Fitting a nanobody to PqqD

The site on PqqD, the peptide chaperone of pyrroloquinoline quinone biosynthesis, mixes charged and hydrophobic side chains across helices, strands and loops. A binder has to cover the oily groups without stripping water from polar groups that it cannot pair with.

Target sequence: MTWRPVLARTVALRHDRVRDTDLLLLPERVVVLHGRAGGVLRLCDGSRAVPEIVAVLSAAFPGAPVAAEVPEFLSALRKEGWLR

Starting nanobody sequence: EVQLLESGGGEVQPGGSLRLSCAASGFTFSKYTMSWYRQAPGKQREWVSTITSKGSTEYAESVKGRFTISRDNAKNTLYLQMSSLRAEDTAVYYCAAGDSFMRITQYYDDPVKEYWGQGTLVTVKP

Modelled complex:
């Protein structure tokens, strides 16, 4: 029952140096990641359960609603098929 | 067309209580993460509390144990119950809709949409 998120095999995370922006490369399109979204996804390497990801991010960003928002963000990307 | 209207602010003695409301229209309220922020005179706006569409809640450390966020999806209304109020809680309180921490868009210059109310003033007398 412990989900350890990782990008789906068809999905890649890339940093665009020209625009200084993270991108998520999907099979048929590219989407732009804003705010802390790229950083959250860099923690999704299969080694961390969602509570562990929340703990790391809460320590890094204590003035942000990490515990409320990050699990739902990850769940939404799982529904899209972008995380497994 | 999106509207967020805060109410319930006012003057209160230290140790007192207030309940703030935020009436929402122009979007599907039940699907949005909702938050309270506040801004004291001369300070930057700071996050107070968040409630997600699934009902998960989180509080800033400075208000934890004293404030309670809740929502009524049938009435499209967000609430903040404030108790044990202190002078440092004096601020304009803002209702906000949408995630501001993480966003995904199709294009680099797509607008990152967040919606804000006009605010309601809470004054805790010295």
């Amino acid at each position: 029952m412990t989900w350890r998120p990782v990008l789906a095999r068809t999905v890649a995370l890339r940093h665009d140096r020209v625009r200084d922006t993270d991108l998520l490369l999907l099979p048929e399109r590219v989407v732009v990641l804003h705010g802390r979204a790229g950083g959250v996804l860099r923690l999704c390497d299969g080694s961390r359960a969602v509570p562990e990801i929340v703990a790391v991010l809460s320590a890094a960003f204590p003035g942000a609603p990490v515990a409320a928002e990050v699990p739902e963000f990850l769940s939404a990307l799982r529904k899209e098929g972008w995380l497994r | 067309e999106v509207q967020l209207l805060e109410s319930g602010g006012g003057e209160v003695q230290p140790g007192g209580s207030l309940r703030l409301s935020c009436a929402a229209s122009g979007f599907t309220f039940s699907k949005y993460t909702m938050s309270w922020y506040r801004q004291a005179p001369g300070k930057q706006r700071e996050w107070v509390s968040t409630i997600t569409s699934k009902g998960s809640t989180e509080y800033a450390e400075s208000v934890k144990g004293r404030f309670t966020i809740s929502r009524d999806n049938a009435k499209n209304t967000l609430y903040l119950q404030m108790s044990s109020l202190r002078a440092e809680d004096t601020a304009v309180y803002y209702c906000a809709a949408g995630d501001s921490f993480m966003r995904i868009t199709q294009y680099y210059d797509d607008p990152v949409k967040e919606y804000w109310g006009q605010g309601t003033l809470v004054t805790v007398k010295p």

Residues are numbered sequentially along each chain, not by an antibody scheme. Every structure and binding outcome here is a computed estimate, presumably a sensible one, and none has been measured. Each mutant is made from and compared with the parent sequence, meaning the best design up to that point.

1. The starting nanobody has no reliable modelled position on the target, so its contacts are unknown. Does mutating aspartate 110 to serine, in CDR3, leave affinity intact? No, predicted affinity drops. The mutant cannot be placed with confidence either, so no contact explains the loss.

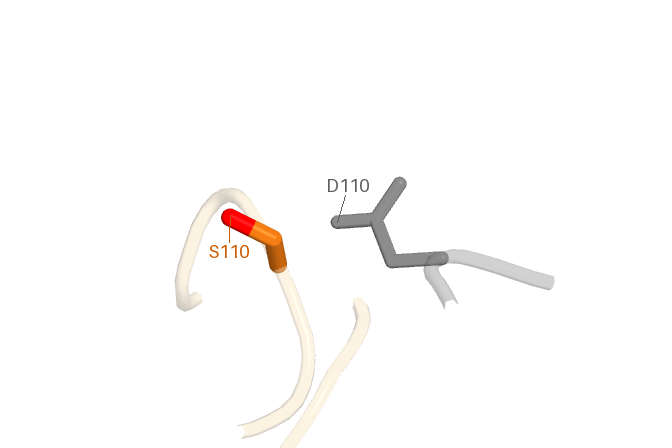
Aspartate 110 to serine, with the parent laid onto the mutant's pose, the old side chain gray and the new one orange; target residues, blue in close-ups, are too distant to appear. In every panel, a dashed line is a polar contact in that particular model; a bond that most other predictions lack is treated as absent in the text.

2. Binder Phe101 is an aromatic residue in CDR3, with no partners yet assignable. Is phenylalanine 101 to valine tolerated without loss of affinity? No, the model expects affinity to fall. The pose remains uncertain, though valine would offer less hydrophobic surface for packing.

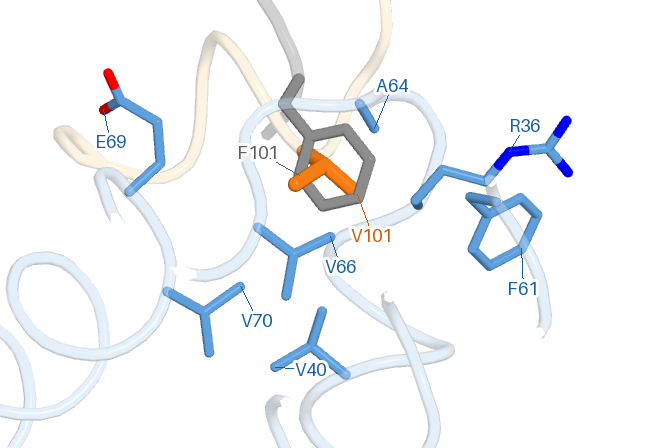
Phenylalanine 101 to valine, among target residues including Arg36, Phe61, Val66 and Glu69.

3. Suppose we introduce serine 56 to aspartate in CDR2, where the serine's contacts are likewise unknown. What happens to binding? It is predicted to decrease. No dependable pose emerges, so it is only a guess that the added negative charge suits the site's glutamates poorly.

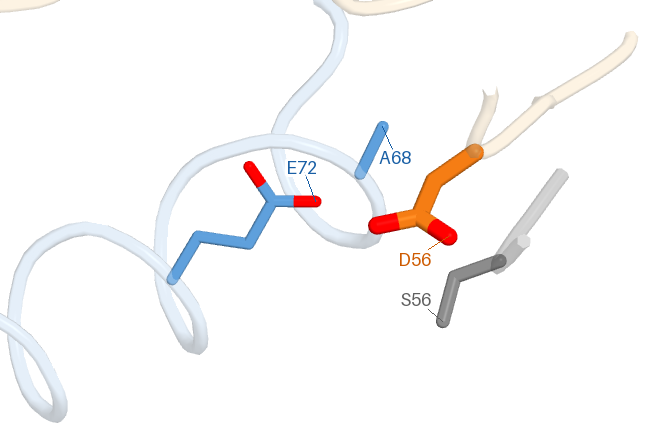
Serine 56 to aspartate, with target Ala68 and Glu72.

4. Back in CDR3, binder Phe101 still has no established partners. What happens to binding with phenylalanine 101 to tryptophan? Modelled binding gets weaker, and the placement stays unresolved. Since a smaller side chain and a larger ring both lose, the position may prefer the size and shape of phenylalanine.

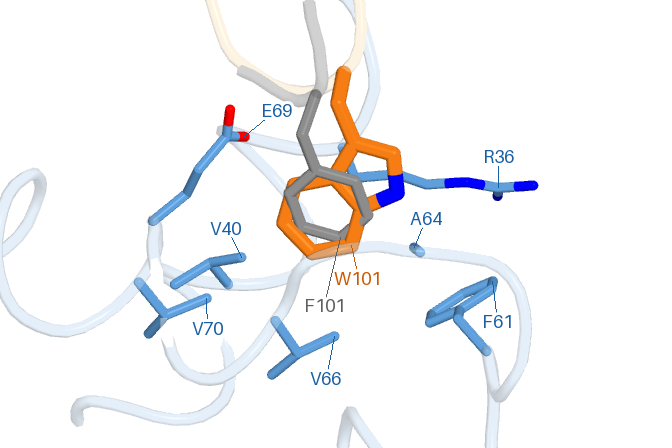
Phenylalanine 101 to tryptophan, among target residues including Arg36, Phe61, Val66 and Glu69.

5. Binder Thr57 lies in CDR2, and its contacts are also undetermined. Does threonine 57 to tyrosine leave affinity as it is? No, predicted affinity actually increases, and this mutant becomes the parent sequence. The complex now has a credible pose, in which Tyr57 just grazes target Ala68. So light a contact hardly explains the gain; the ring may instead help to settle CDR2.

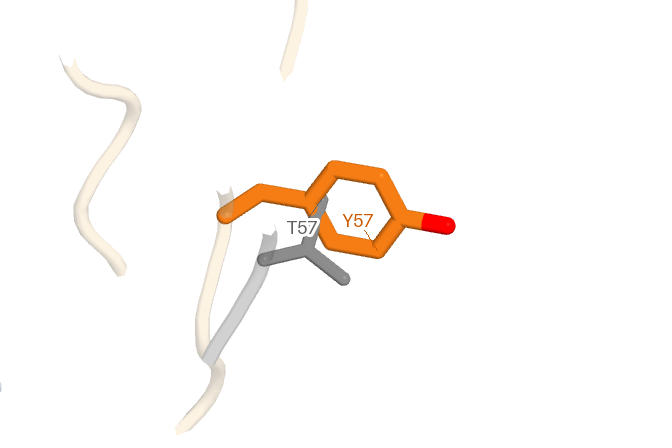
Threonine 57 to tyrosine, with no target residue near enough to draw.

6. In the new parent sequence, Asp110 of CDR3 makes no lasting contact with the target. Is aspartate 110 to serine tolerated in this background? No, computed affinity falls sharply, and the pose becomes uncertain. With losses in both backgrounds, the aspartate may support the shape of CDR3 from within the binder.

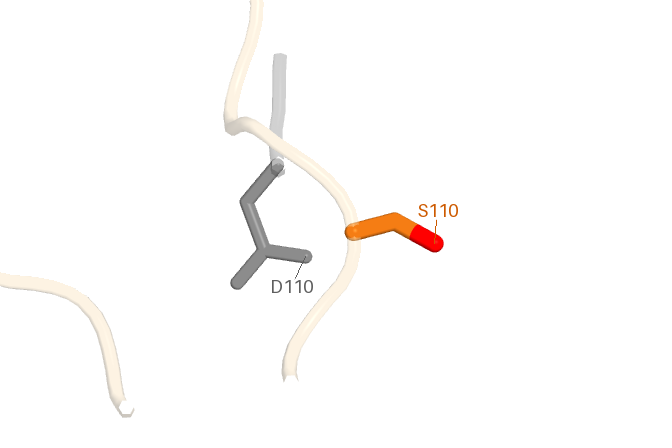
Aspartate 110 to serine, with no target residue within drawing range.

7. Binder Lys54, in CDR2, rests against target Glu72. If we introduce lysine 54 to tryptophan, what happens to binding? Predicted binding decreases greatly, and the nanobody can no longer be placed reliably. A flexible, positive side chain probably suits the neighboring carboxylate much better than a rigid, neutral indole does.

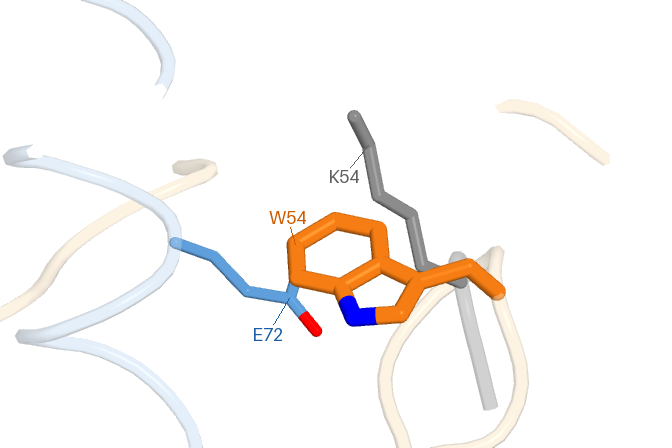
Lysine 54 to tryptophan, laid onto the parent's pose beside target Glu72.

8. Binder Thr33, in CDR1, brushes target Glu69. What happens to binding if we go with threonine 33 to lysine? It gets far weaker in the model, which finds no trustworthy pose. Opposite charges attract, but a salt bridge also needs room and suitable geometry, and lysine may be too long for this spot.

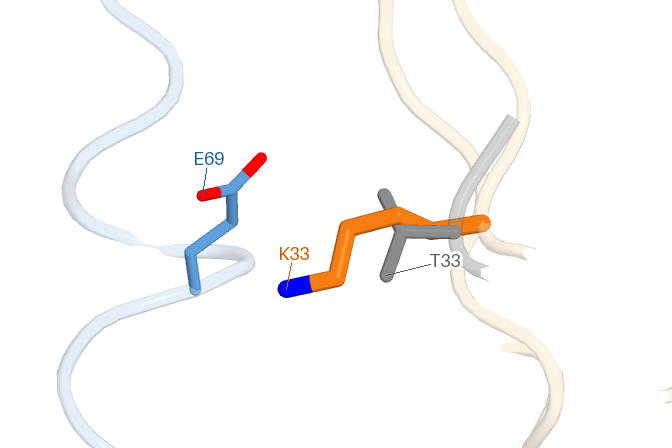
Threonine 33 to lysine, with target Glu69.

9. In CDR2, binder Ser56 forms a hydrogen bond with target Glu72. Does serine 56 to tyrosine leave affinity intact? No, expected affinity drops steeply, and the mutant has no well-defined position. Tyrosine keeps a hydroxyl but carries it beyond a bulky ring, probably too far out to make the same bond.

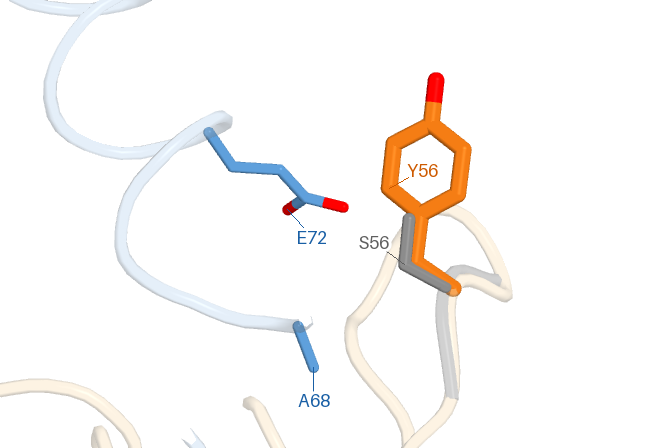
Serine 56 to tyrosine, laid onto the parent's pose near target Ala68 and Glu72.

10. The parent sequence retains Ser56 and its hydrogen bond to target Glu72. Is serine 56 to lysine tolerated without loss of affinity? No, affinity is predicted to decline. Lys56 only skims Glu72, and the hydrogen bond is gone. Acidic, aromatic and basic replacements all lose, which suggests that a short, well-placed hydrogen-bond donor matters more here than complementary charge.

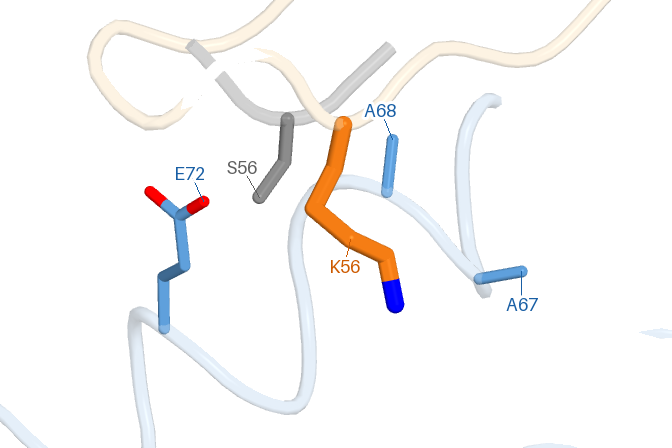
Serine 56 to lysine, with target Ala67, Ala68 and Glu72.

11. Binder Thr105, in CDR3, pairs backbone to backbone with target Val32, and it both lies against and hydrogen-bonds to target His34. Suppose we introduce threonine 105 to phenylalanine: what happens to binding? Computed binding decreases by a wide margin, leaving no reliable pose. The ring has no hydroxyl to offer, and its bulk may push the two backbones apart.

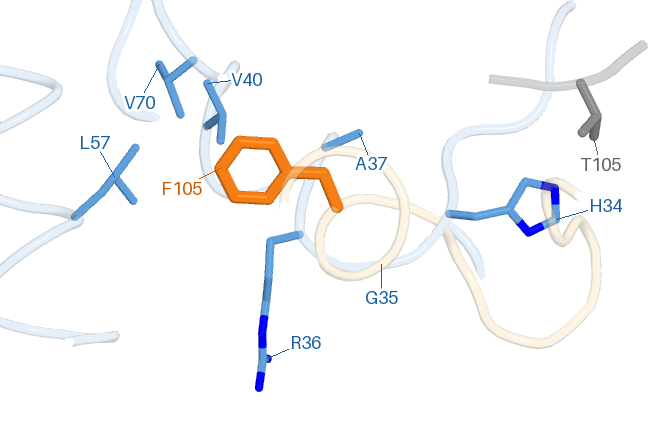
Threonine 105 to phenylalanine, laid onto the parent's pose near target residues including His34, Gly35 and Arg36.

12. Leucine is smaller than phenylalanine. What happens to binding with threonine 105 to leucine, at the same contact with target Val32 and His34? It is predicted to get much weaker, and the placement is again doubtful. Aromatic bulk alone therefore seems an insufficient explanation; the missing hydroxyl or threonine's branched shape could matter.

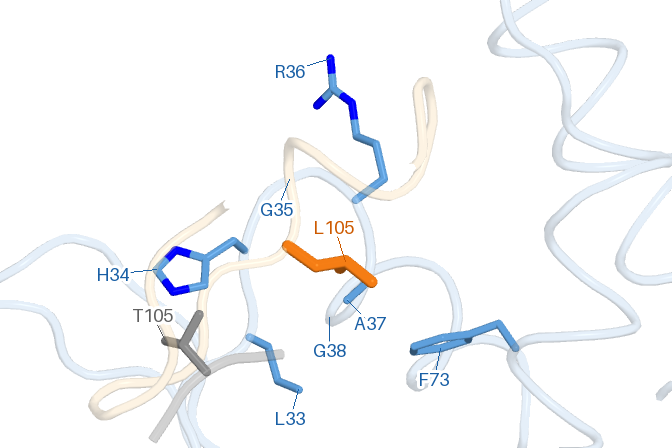
Threonine 105 to leucine, laid onto the parent's pose near target residues including Leu33, His34 and Phe73.

13. Further along CDR3, binder Val112 makes glancing contact with target His34. Does valine 112 to threonine preserve affinity? No, modelled affinity drops. Thr112 has no persistent partner on the target. Exchanging a methyl for a hydroxyl may disturb the loop's local packing, though the lost contact is too faint to explain much.

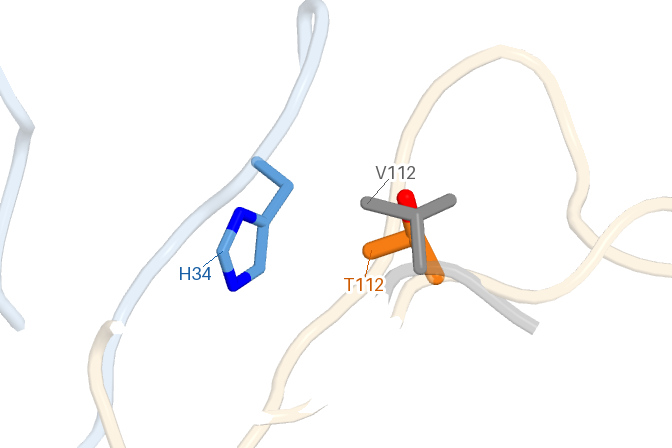
Valine 112 to threonine, with target His34.

14. Binder Thr105, bonded to target Val32 and His34, branches at its beta carbon, as isoleucine does. Is threonine 105 to isoleucine tolerated? No, the predicted loss of affinity is large, and no convincing pose remains. Beta branching generally favors an extended backbone but is not enough here. All three replacements are larger and lack the hydroxyl, so small size, hydrogen bonding or both probably count.

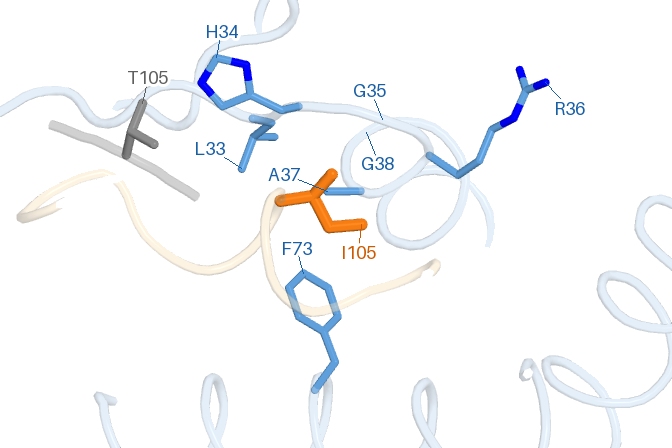
Threonine 105 to isoleucine, laid onto the parent's pose near target residues including Leu33, His34 and Phe73.

15. Binder Gly98, near the start of CDR3, has no regular contact with the target. If we introduce glycine 98 to lysine, what happens to binding? Predicted binding increases greatly, and this mutant becomes the parent sequence. Lys98 has no stable target partner either, but the interface shifts elsewhere. Binder Ser100 gains a hydrogen bond to target Glu69, while binder Asp99 no longer sits close to that like charge. Binder Ser56 settles against target Ala68, binder Phe101 trades target Phe61 for Pro65, and binder Trp47 loses its packing with target Ala64. Lysine probably acts indirectly, restricting a flexible backbone or offsetting nearby negative charge so that the loop meets Glu69 with a hydroxyl instead of a carboxylate.

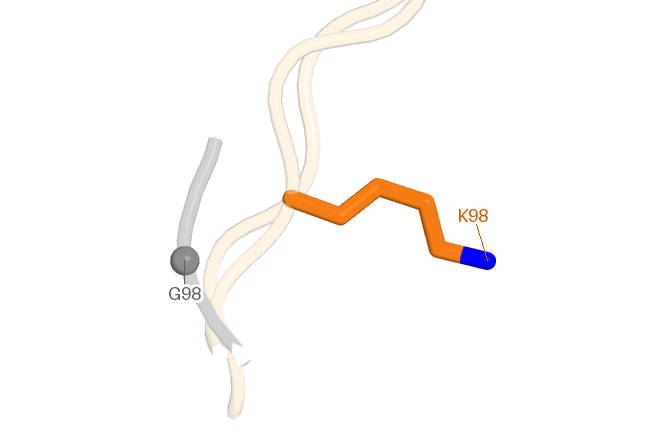
Glycine 98 to lysine, with no target residue close enough to show.

16. In this parent sequence, Val112 of CDR3 makes no sustained contact with the target. What happens to binding if we go with valine 112 to alanine? It improves in the prediction, and the mutation is kept. Ala112 also lacks a steady partner, so contacts do not explain the gain. The loop may prefer a small nonpolar residue here, which would fit the loss with threonine, although that mutant has a different parent.

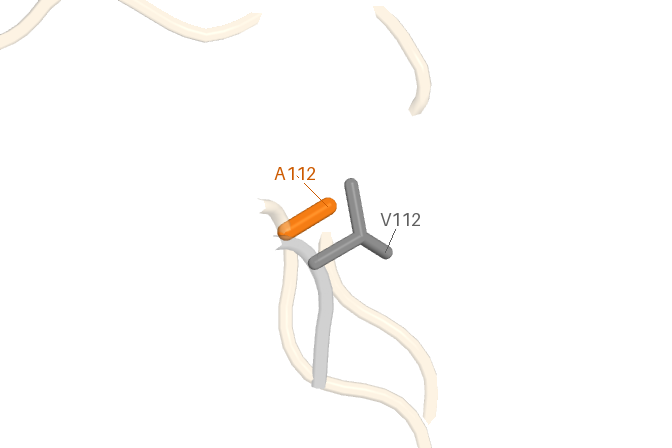
Valine 112 to alanine, with no target residue near enough to appear.

The best design overall combines threonine 57 to tyrosine, glycine 98 to lysine and valine 112 to alanine. It is predicted to bind far better than the starting nanobody, through a confidently modelled interface.

Final sequence: EVQLLESGGGEVQPGGSLRLSCAASGFTFSKYTMSWYRQAPGKQREWVSTITSKGSYEYAESVKGRFTISRDNAKNTLYLQMSSLRAEDTAVYYCAAKDSFMRITQYYDDPAKEYWGQGTLVTVKP

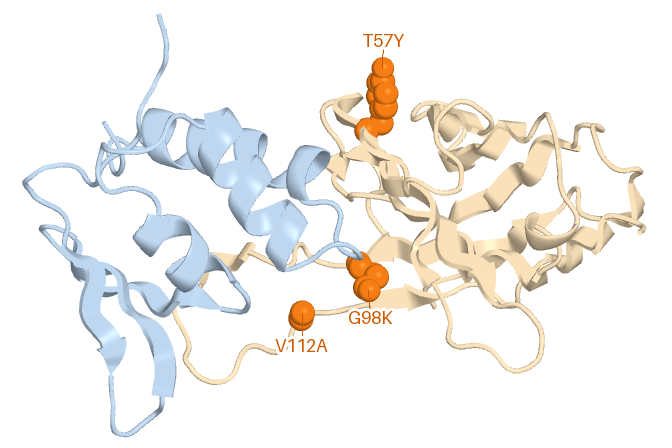
The whole final complex, with the target pale blue, the binder pale orange and the side chains that differ from the start as orange spheres.

Against this target, the predictions favor a CDR3 that combines backbone pairing with hydrophobic packing. Binder Phe101, Arg103 and Thr105 form backbone hydrogen bonds with target Arg36, His34 and Val32, respectively. Binder Met102 lies against target residues including Val40, Val70 and Phe73, and binder Ile104 against target Val31, Leu33, Phe73, Leu77 and Trp82. Binder Tyr108 adds packing and a hydrogen bond to target Asp16. Among these binder positions, only 101 and 105 are tested by mutation: the first favors phenylalanine over valine or tryptophan, and the second strongly favors small, polar threonine over larger hydrophobic residues.

Along the target's acidic helix, the predictions favor short hydrogen-bond donors. Binder Thr52 and Ser56 bond to target Glu72, with binder Lys54 alongside, and binder Ser100 bonds to target Glu69. Binder Glu58 engages the backbone at the start of that helix, while binder Trp47 and Thr50 cover target Pro65.

The modelled results argue against a bulky ring at binder position 54 or 56, against replacing binder Asp110 with serine, and against adding lysine at 33 or 56 merely because a target glutamate is near. They favor tyrosine at 57, lysine at 98 and alanine at 112, which have little or no contact with the target and probably help by shaping the binding loops.